Biochemist: Which surface of the bacterial addiction module toxin RelE does this antibody Fv cover?

The target is: MNLKIVVRKQAEADIAAAAIWYDQQNPGLGTEYLRAVDVCIASIARNPAMYATVYRTVKRALLRRFPYGIFYIITNENIVIIACLHGKQNPNRIKSRS

The starting Fv is: VH: QVQLQQSGAELVKPGASVKLSCTPSGFSIIALYMQWVKQRPEQGLEWIGRIDADEGETKYDPKFQGKATITADTSSNTAYLQLSSLTSEDTAVYYCASQFKNPFGSSGPFYWGQGTTVTVSS VL: DIEMTQSPSSLGVSVGEKVTMSCKSSQNLFSSDEKKNLLAWYQQKPGQSPKLLIYWASTRASGVPDRFTGTGSGTDFTLTISSVKAEDLAVYYCQQNYSDIVTFGAGTKLELK

A model of the two together, with the target as the first chain:
């Protein structure tokens, strides 16, 4: 059975805010960040078990070029993206979202 | 970039309370710190406070402690400012502003709504 | 609290003039984490809400004409309009986002002579 990607509202907000922040650094950099996010999610979809577990059942896949990790869990029917966080952001967010 | 829609003008009596609303479009309020700013007629800008709608955390300028209450409802994508025990000193334009979250906290610029005029009649 | 002091309080100008205005903070606004001065400039035209002009002391917001230039660092900041247009008549506010408690300068009002 093919698992569906579901992006939680908090993860969508993480991604959107970071894209704006990168555009504020350099116009167009937000688009490059979003492309790196898409590539990473596609990689997770192809092999959801591939990445390391970092907290309970939560797995983390690192973006290329950007110091961000995509955090997700695997359920019976879905791959659920719960966060996209910069390496300097508070890691306790994962606990509250899992 | 982000557009903020604020609620309409309020004409209220002294001693009453009022609740103002602000709804961003194009972005979830979860991605933002929502700010509130007061401007009295022909006066400068006074920051009231902000809310992180995802975590519910608020911060206020001490001058507005007890006067202002900032809340948010993520299901309606709306932030609120409640002002209590109104006096003529509360007659002002109240702006909401959005600030995109970043890894270092609440350090970015403000993007402003159109303002809501509150008039407290004596 | 970080005190923000703007000068002058008002400034009379003719169209086409170069103008500068000052914003000084009581504390250093440079963030070592962000490597930015956490200072913004806003324009408020009569009857309108404030509009973002400059953030991080010197970065122009999208759509802001290049005649607007922000400079300075630490505690001393300047907004320059290289050639004033009639549409630039407004009050200009500086703002710091370094502290958890946001503060604004009192504003500089730009008027026609």
């Amino acid at each position: 059975m093919n698992l569906k990607i579901v992006v939680r509202k908090q993860a969508e907000a993480d991604i959107a805010a970071a894209a704006i922040w990168y555009d504020q650094q350099n116009p167009g950099l937000g688009t490059e960040y979003l492309r790196a996010v898409d590539v990473c999610i596609a990689s997770i979809a192809r092999n959801p078990a591939m990445y390391a577990t970092v907290y309970r059942t939560v797995k983390r896949a690192l973006l290329r070029r950007f110091p961000y990790g995509i955090f997700y869990i695997i359920t019976n029917e879905n791959i659920v993206i719960i966060a996209c966080l910069h390496g300097k952001q508070n890691p306790n967010r994962i606990k509250s979202r899992s | 970039q982000v557009q903020l829609q604020q609620s309409g003008a309020e004409l209220v009596k002294p001693g009453a309370s009022v609740k103002l609303s602000c709804t961003p479009s194009g972005f979830s309020i979860i991605a933002l710190y929502m700010q509130w700013v007061k401007q009295r007629p022909e006066q400068g800008l006074e920051w009231i406070g902000r809310i992180d709608a995802d975590e519910g955390e608020t911060k206020y300028d001490p001058k507005f402690q007890g006067k202002a209450t900032i809340t948010a409802d993520t299901s309606s994508n709306t932030a609120y400012l409640q002002l209590s025990s109104l006096t003529s000193e509360d007659t002002a334009v109240y702006y909401c502003a959005s600030q995109f979250k970043n890894p270092f906290g609440s350090s970015g610029p403000f993007y402003w709504g159109q303002g809501t005029t509150v008039t407290v009649s004596s | 609290d970080i005190e923000m002091t703007q000068s002058p309080s008002s400034l009379g100008v003719s169209v086409g003039e170069k103008v500068t205005m000052s914003c000084k903070s009581s504390q250093n606004l440079f963030s070592s984490d962000e490597k930015k001065n956490l200072l913004a400039w806003y324009q408020q035209k009569p009857g309108q809400s404030p509009k973002l002009l400059i953030y991080w002391a010197s970065t122009r917001a999208s759509g802001v004409p290049d005649r607007f230039t922000g400079t300075g660092s630490g505690t001393d900041f300047t907004l320059t309009i290289s050639s004033v247009k009639a549409e630039d008549l407004a009050v200009y506010y500086c703002q710091q986002n370094y502290s958890d408690i946001v503060t604004f300068g009192a504003g500089t009002k730009l008027e026609l002579k």

Structural biologist: Mainly a helical face carrying Ala13, Ala16, Ile20, Trp21, Gln24 and Gln25, plus a basic stretch from His86 to Arg97. Numbering is sequential along each chain, and I mark antibody residues VH or VL, leaving the target's unmarked. All structures and effects on binding here are computed, not measured.

Biochemist: What does the first round, VL Glu34Val, do?

Structural biologist: Predicted affinity decreases. The glutamate grazes Trp21, whereas the valine grazes Gln25. Elsewhere VH Lys101 approaches the similarly charged Arg93, which may contribute. The starting design stays.

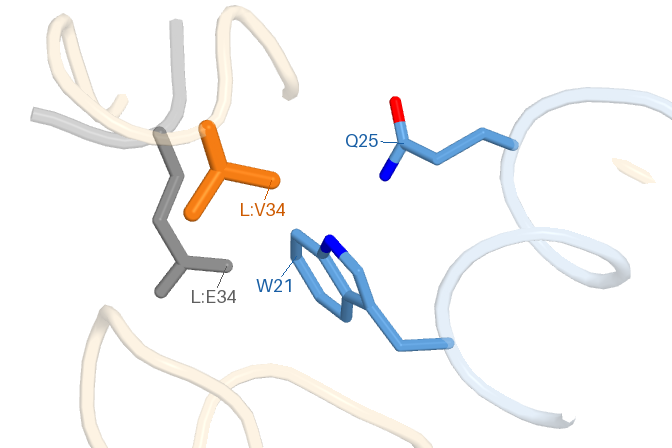
VL Glu34Val with Trp21 and Gln25, showing the old side chain in gray, the new in orange and target residues in blue. Here and below, any dashes link polar atoms that lie close in one sampled model; the text goes by what most predictions agree on, which may be fewer bonds.

Biochemist: And VH Phe100Leu, in CDR-H3?

Structural biologist: It is predicted to be very harmful. The phenylalanine rests against Ile20. Leucine keeps that contact and adds Ala17 and Trp21, but other contacts disappear, including the hydrogen bond from VL Tyr55 to the Gln24 backbone. The ring may help seat the surrounding interface.

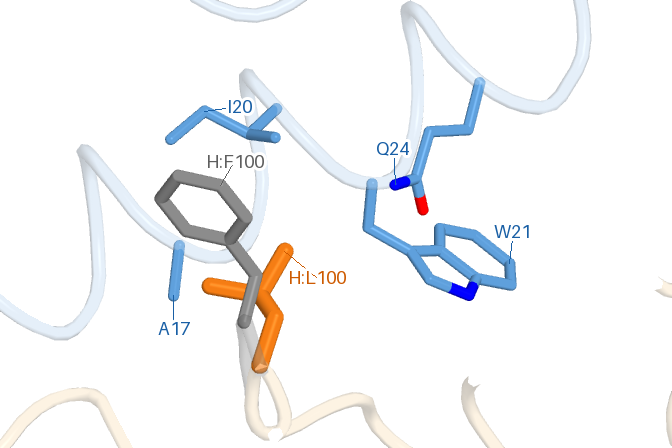
VH Phe100Leu with target Ala17, Ile20, Trp21 and Gln24.

Biochemist: What about VH Ala31Leu with VH Phe100Asn?

Structural biologist: Binding is far less likely, by the model. The original residues meet Ala13 and Ile20, but the variant cannot be placed reliably. Crowding and lost hydrophobic cover are both plausible, and I cannot separate them.

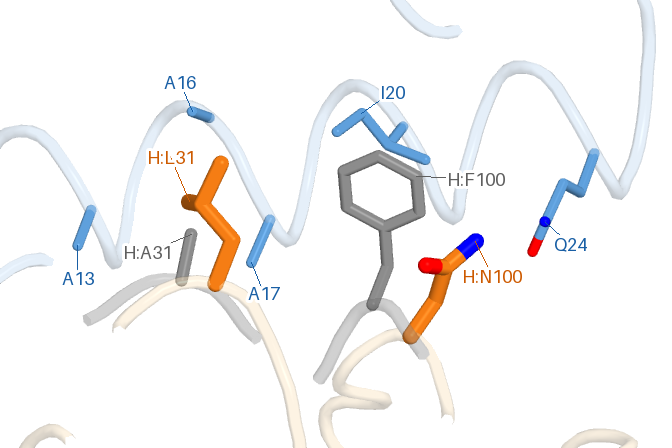
VH Ala31Leu and VH Phe100Asn with target Ala13, Ala16, Ala17, Ile20 and Gln24.

Biochemist: How do VH Phe100Trp and VL Asp33Thr fare?

Structural biologist: They are expected to reduce affinity. Tryptophan reaches Ala17 as well as Ile20, but VH Phe27 loses Ala16 and Ile20, perhaps displaced by the larger ring. Threonine gives up the aspartate's faint contact with Lys88, which VH Phe104 also loses. Either edit could be responsible.

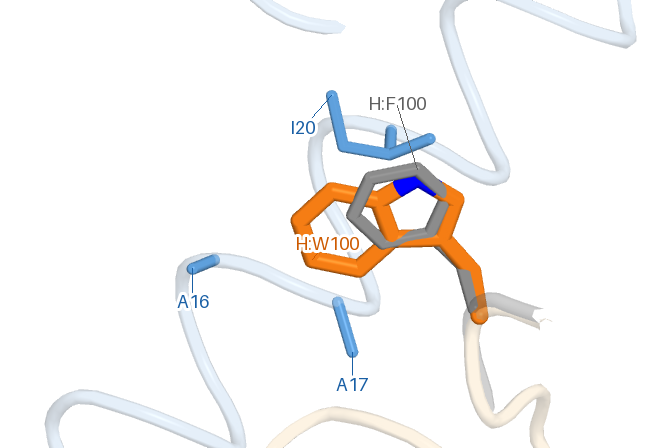
VH Phe100Trp with target Ala16, Ala17 and Ile20.

Biochemist: The next round pairs VH Ile30Leu with VH Pro109Leu.

Structural biologist: That pair is predicted to be deleterious. In CDR-H1, VH residue 30 trades Ala13 for Lys9 and Gln10. In CDR-H3, the proline's light touch on Gln24 vanishes, while VH Pro103 leaves Trp21. Removing a rigid proline might reshape that loop, though this round isolates neither edit.

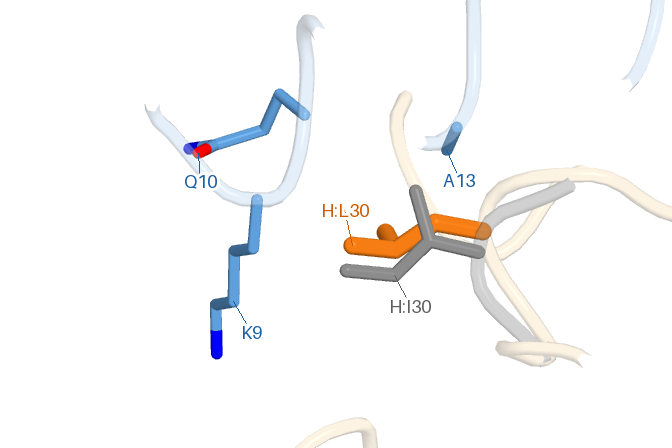
VH Ile30Leu with target Lys9, Gln10 and Ala13.

Biochemist: What happens with VH Glu55Leu, in CDR-H2?

Structural biologist: Predicted affinity falls. The glutamate only skims Arg93, while leucine lies against Asn92 and Arg93, and VH Asp52 and VH Asp54 gain salt bridges to Arg93. VH Pro103 loses Gln89, but overall the contacts don't explain the decline.

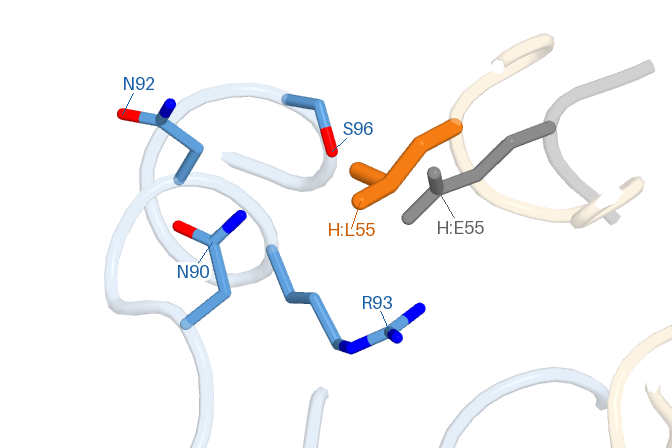
VH Glu55Leu with target Asn90, Asn92, Arg93 and Ser96.

Biochemist: And VH Phe27His together with VH Asn102Ala?

Structural biologist: A large loss of affinity is expected. The phenylalanine covers Ala16 and Ile20, and the asparagine leans on Trp21. No trustworthy arrangement emerges for the variant, so I can only infer that a more polar ring and a shorter side chain cover this hydrophobic face poorly.

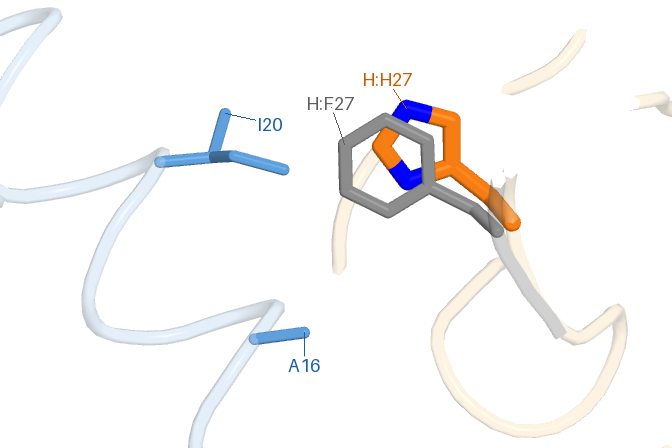
VH Phe27His with target Ala16 and Ile20.

Biochemist: What about VL Thr59Asp, in CDR-L2?

Structural biologist: It is predicted to be strongly deleterious, so the start remains the best design so far. The threonine just brushes Gln24, and the variant's placement is uncertain. A charge may be costly there, but so slight a contact hardly explains the size of the effect.

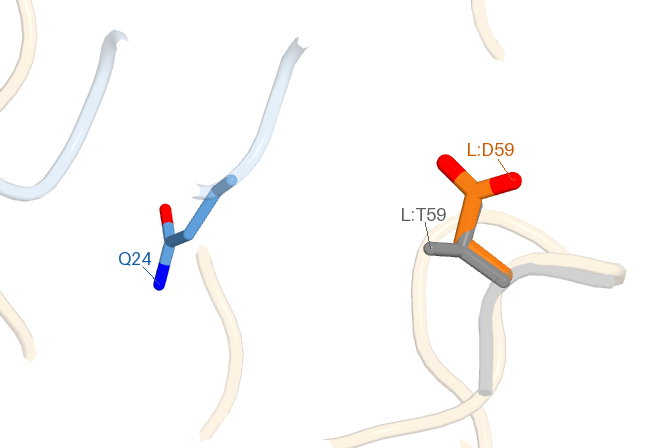
VL Thr59Asp with target Gln24.

Biochemist: Suppose VH Glu55Leu comes with VH Lys101Arg?

Structural biologist: Predicted affinity increases, and both edits carry forward. The lysine scarcely reaches Ala17. Arginine forms a salt bridge with Asp14 and lies against Arg93, despite the positive charge there and on Arg97. The leucine meets Asn90, Asn92 and Arg93, and VH Asp52 bridges to Arg93. Since the leucine alone is unfavorable, arginine makes the difference here, probably through its broad guanidinium group pairing with Asp14.

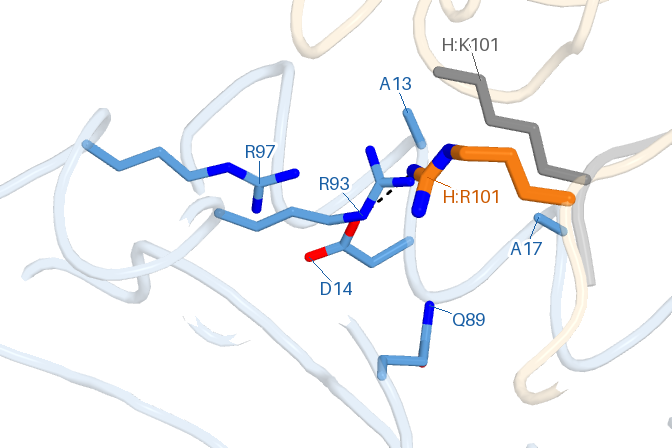
VH Lys101Arg with target residues including Asp14, Ala17, Arg93 and Arg97.

Biochemist: On that design, what do VL Asp33Trp and VL Tyr55Gln do?

Structural biologist: They are expected to reduce affinity sharply. In this background the aspartate forms a salt bridge with Lys88, which tryptophan can touch but cannot neutralize. The framework tyrosine sits against Gln24, which glutamine hardly reaches. VH Phe104 also loses Lys88. Either edit may contribute, and neither is kept.

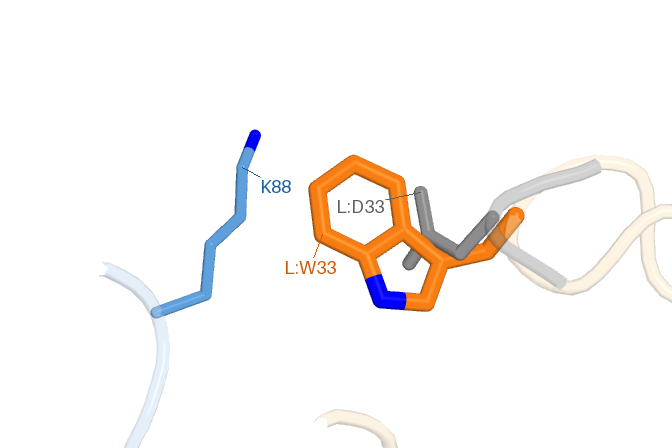
VL Asp33Trp with target Lys88.

Biochemist: How about VH Gln99Val with VL Glu34Val?

Structural biologist: The pair is predicted to be beneficial and joins the best design so far. VL Val34 now settles against Trp21, a suitable hydrophobic partner that the glutamate only grazes. VH residue 99 has no stable target contact before or after, so any effect is presumably indirect. The VL edit alone is unfavorable in the starting design, so its partner edit or the changed background may matter.

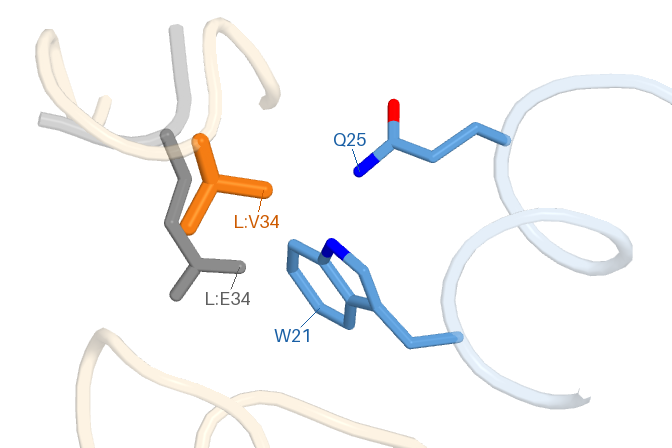
VL Glu34Val with target Trp21 and Gln25.

Biochemist: And VH Phe104Tyr?

Structural biologist: It is predicted to be about neutral, and phenylalanine stays. The original ring contacts Trp21, His86 and Lys88, while tyrosine retains only Trp21. That suggests the other contacts add little at this position.

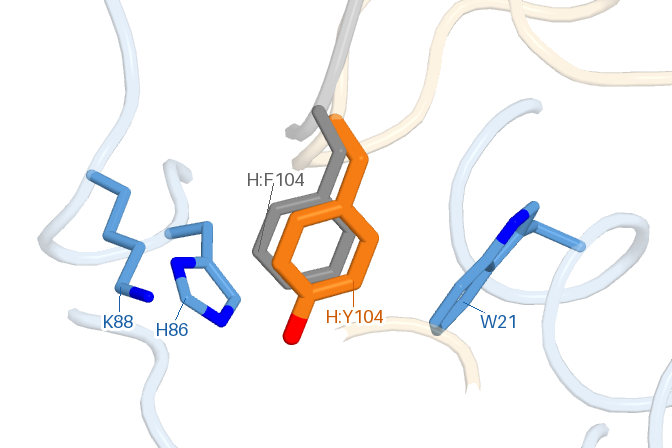
VH Phe104Tyr with target Trp21, His86 and Lys88.

Biochemist: What does VH Ile30Leu do by itself?

Structural biologist: It is expected to enhance affinity, and it is kept. Isoleucine contacts Gln10 and Ala13, whereas leucine contacts Lys9 and Gln10, its branching perhaps better suited to their long side chains. The gain comes even though VL Asp33 loses its salt bridge to Lys88. This casts suspicion on VH Pro109Leu in the earlier pairing, although the backgrounds differ.

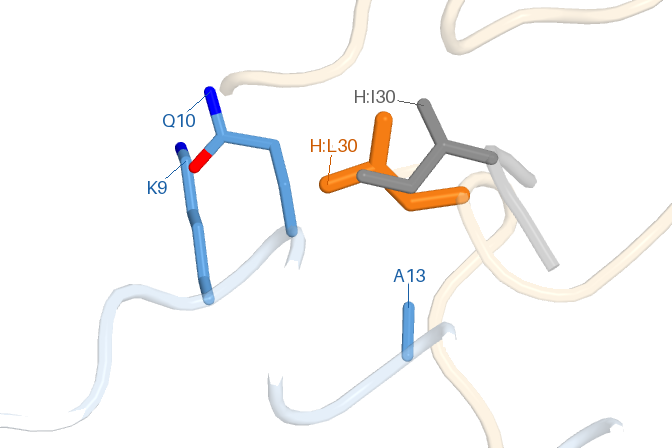
VH Ile30Leu with target Lys9, Gln10 and Ala13.

Biochemist: Next, VH Asp52Tyr and VL Tyr55Phe?

Structural biologist: Together they are predicted to be harmful. The new tyrosine touches Arg93 but cannot replace the aspartate's salt bridge, and VH Asp54 and VH Leu55 lose their hold on that arginine too. The phenylalanine stays against Gln24 but lacks the hydroxyl that bonds to its backbone. Each edit removes a polar interaction, so either could matter.

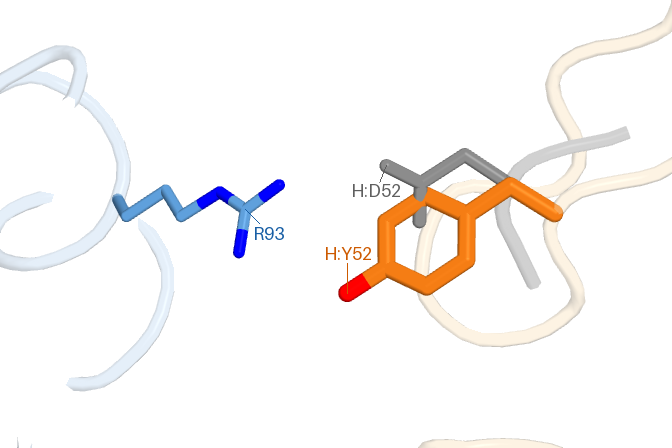
VH Asp52Tyr with target Arg93.

Biochemist: And VH Asp54Leu with VH Phe100Tyr?

Structural biologist: That design is much less likely to bind, by the model. The aspartate, though close to the acidic Asp14, bridges to Arg93 and Arg97, which leucine merely brushes. The salt bridges from VH Asp52 to Arg93 and VH Arg101 to Asp14 also disappear. Tyrosine keeps Ile20 and adds Ala17. I suspect the broken charge network, but the tyrosine may share responsibility.

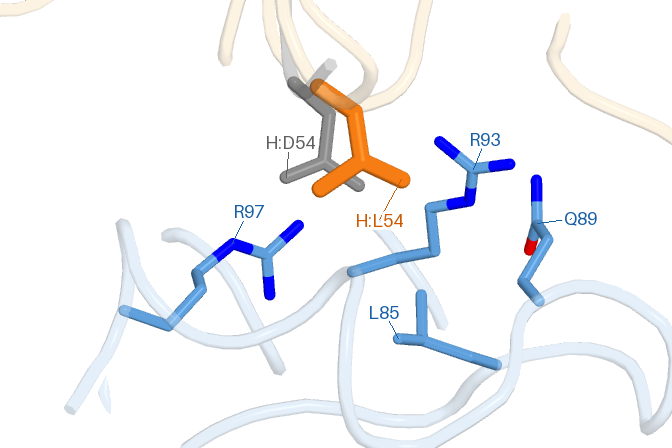
VH Asp54Leu, with the old binder laid onto the new pose, beside target Leu85, Gln89, Arg93 and Arg97.

Biochemist: Which design is best overall?

Structural biologist: The one carrying VH Ile30Leu, VH Glu55Leu, VH Gln99Val, VH Lys101Arg and VL Glu34Val. Its predicted affinity is far above the start's, and its interface is modelled with confidence.

Its sequence is: VH: QVQLQQSGAELVKPGASVKLSCTPSGFSILALYMQWVKQRPEQGLEWIGRIDADLGETKYDPKFQGKATITADTSSNTAYLQLSSLTSEDTAVYYCASVFRNPFGSSGPFYWGQGTTVTVSS VL: DIEMTQSPSSLGVSVGEKVTMSCKSSQNLFSSDVKKNLLAWYQQKPGQSPKLLIYWASTRASGVPDRFTGTGSGTDFTLTISSVKAEDLAVYYCQQNYSDIVTFGAGTKLELK

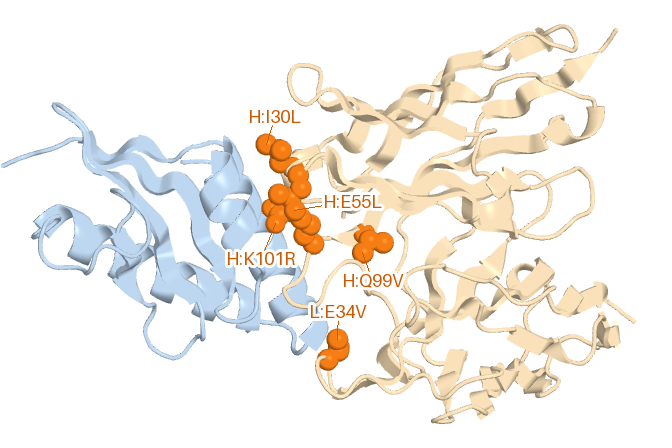
The final complex, with the target pale blue, the binder pale orange and side chains that differ from the start as orange spheres.

Biochemist: So what does this target want from a binder?

Structural biologist: The predictions favor hydrophobic cover on the helix: VH Phe27 and VH Phe100 over Ile20, VH Leu30 beside Lys9 and Gln10, and small VH Ala31 against Ala13. VH Asn102, VH Pro103 and an aromatic ring at VH 104 gather around Trp21. VL Tyr55 and VL Trp56 hold Gln24, the tyrosine adding a hydrogen bond.

They also favor a charge network, with VH Asp52 and VH Asp54 facing Arg93, the latter also reaching Arg97, and VH Arg101 pairing with Asp14. VH Leu55 appears in favored designs only alongside that arginine, and the two new valines are supported only as a pair.

They disfavor leucine at VH 100 and aspartate at VL 59. Judging from paired edits, it also seems best to avoid other replacements of VH Phe100, removal of those CDR-H2 aspartates, or loss of VL Tyr55. Extra contacts at one position are no guarantee of higher predicted affinity, especially when its neighbors lose theirs.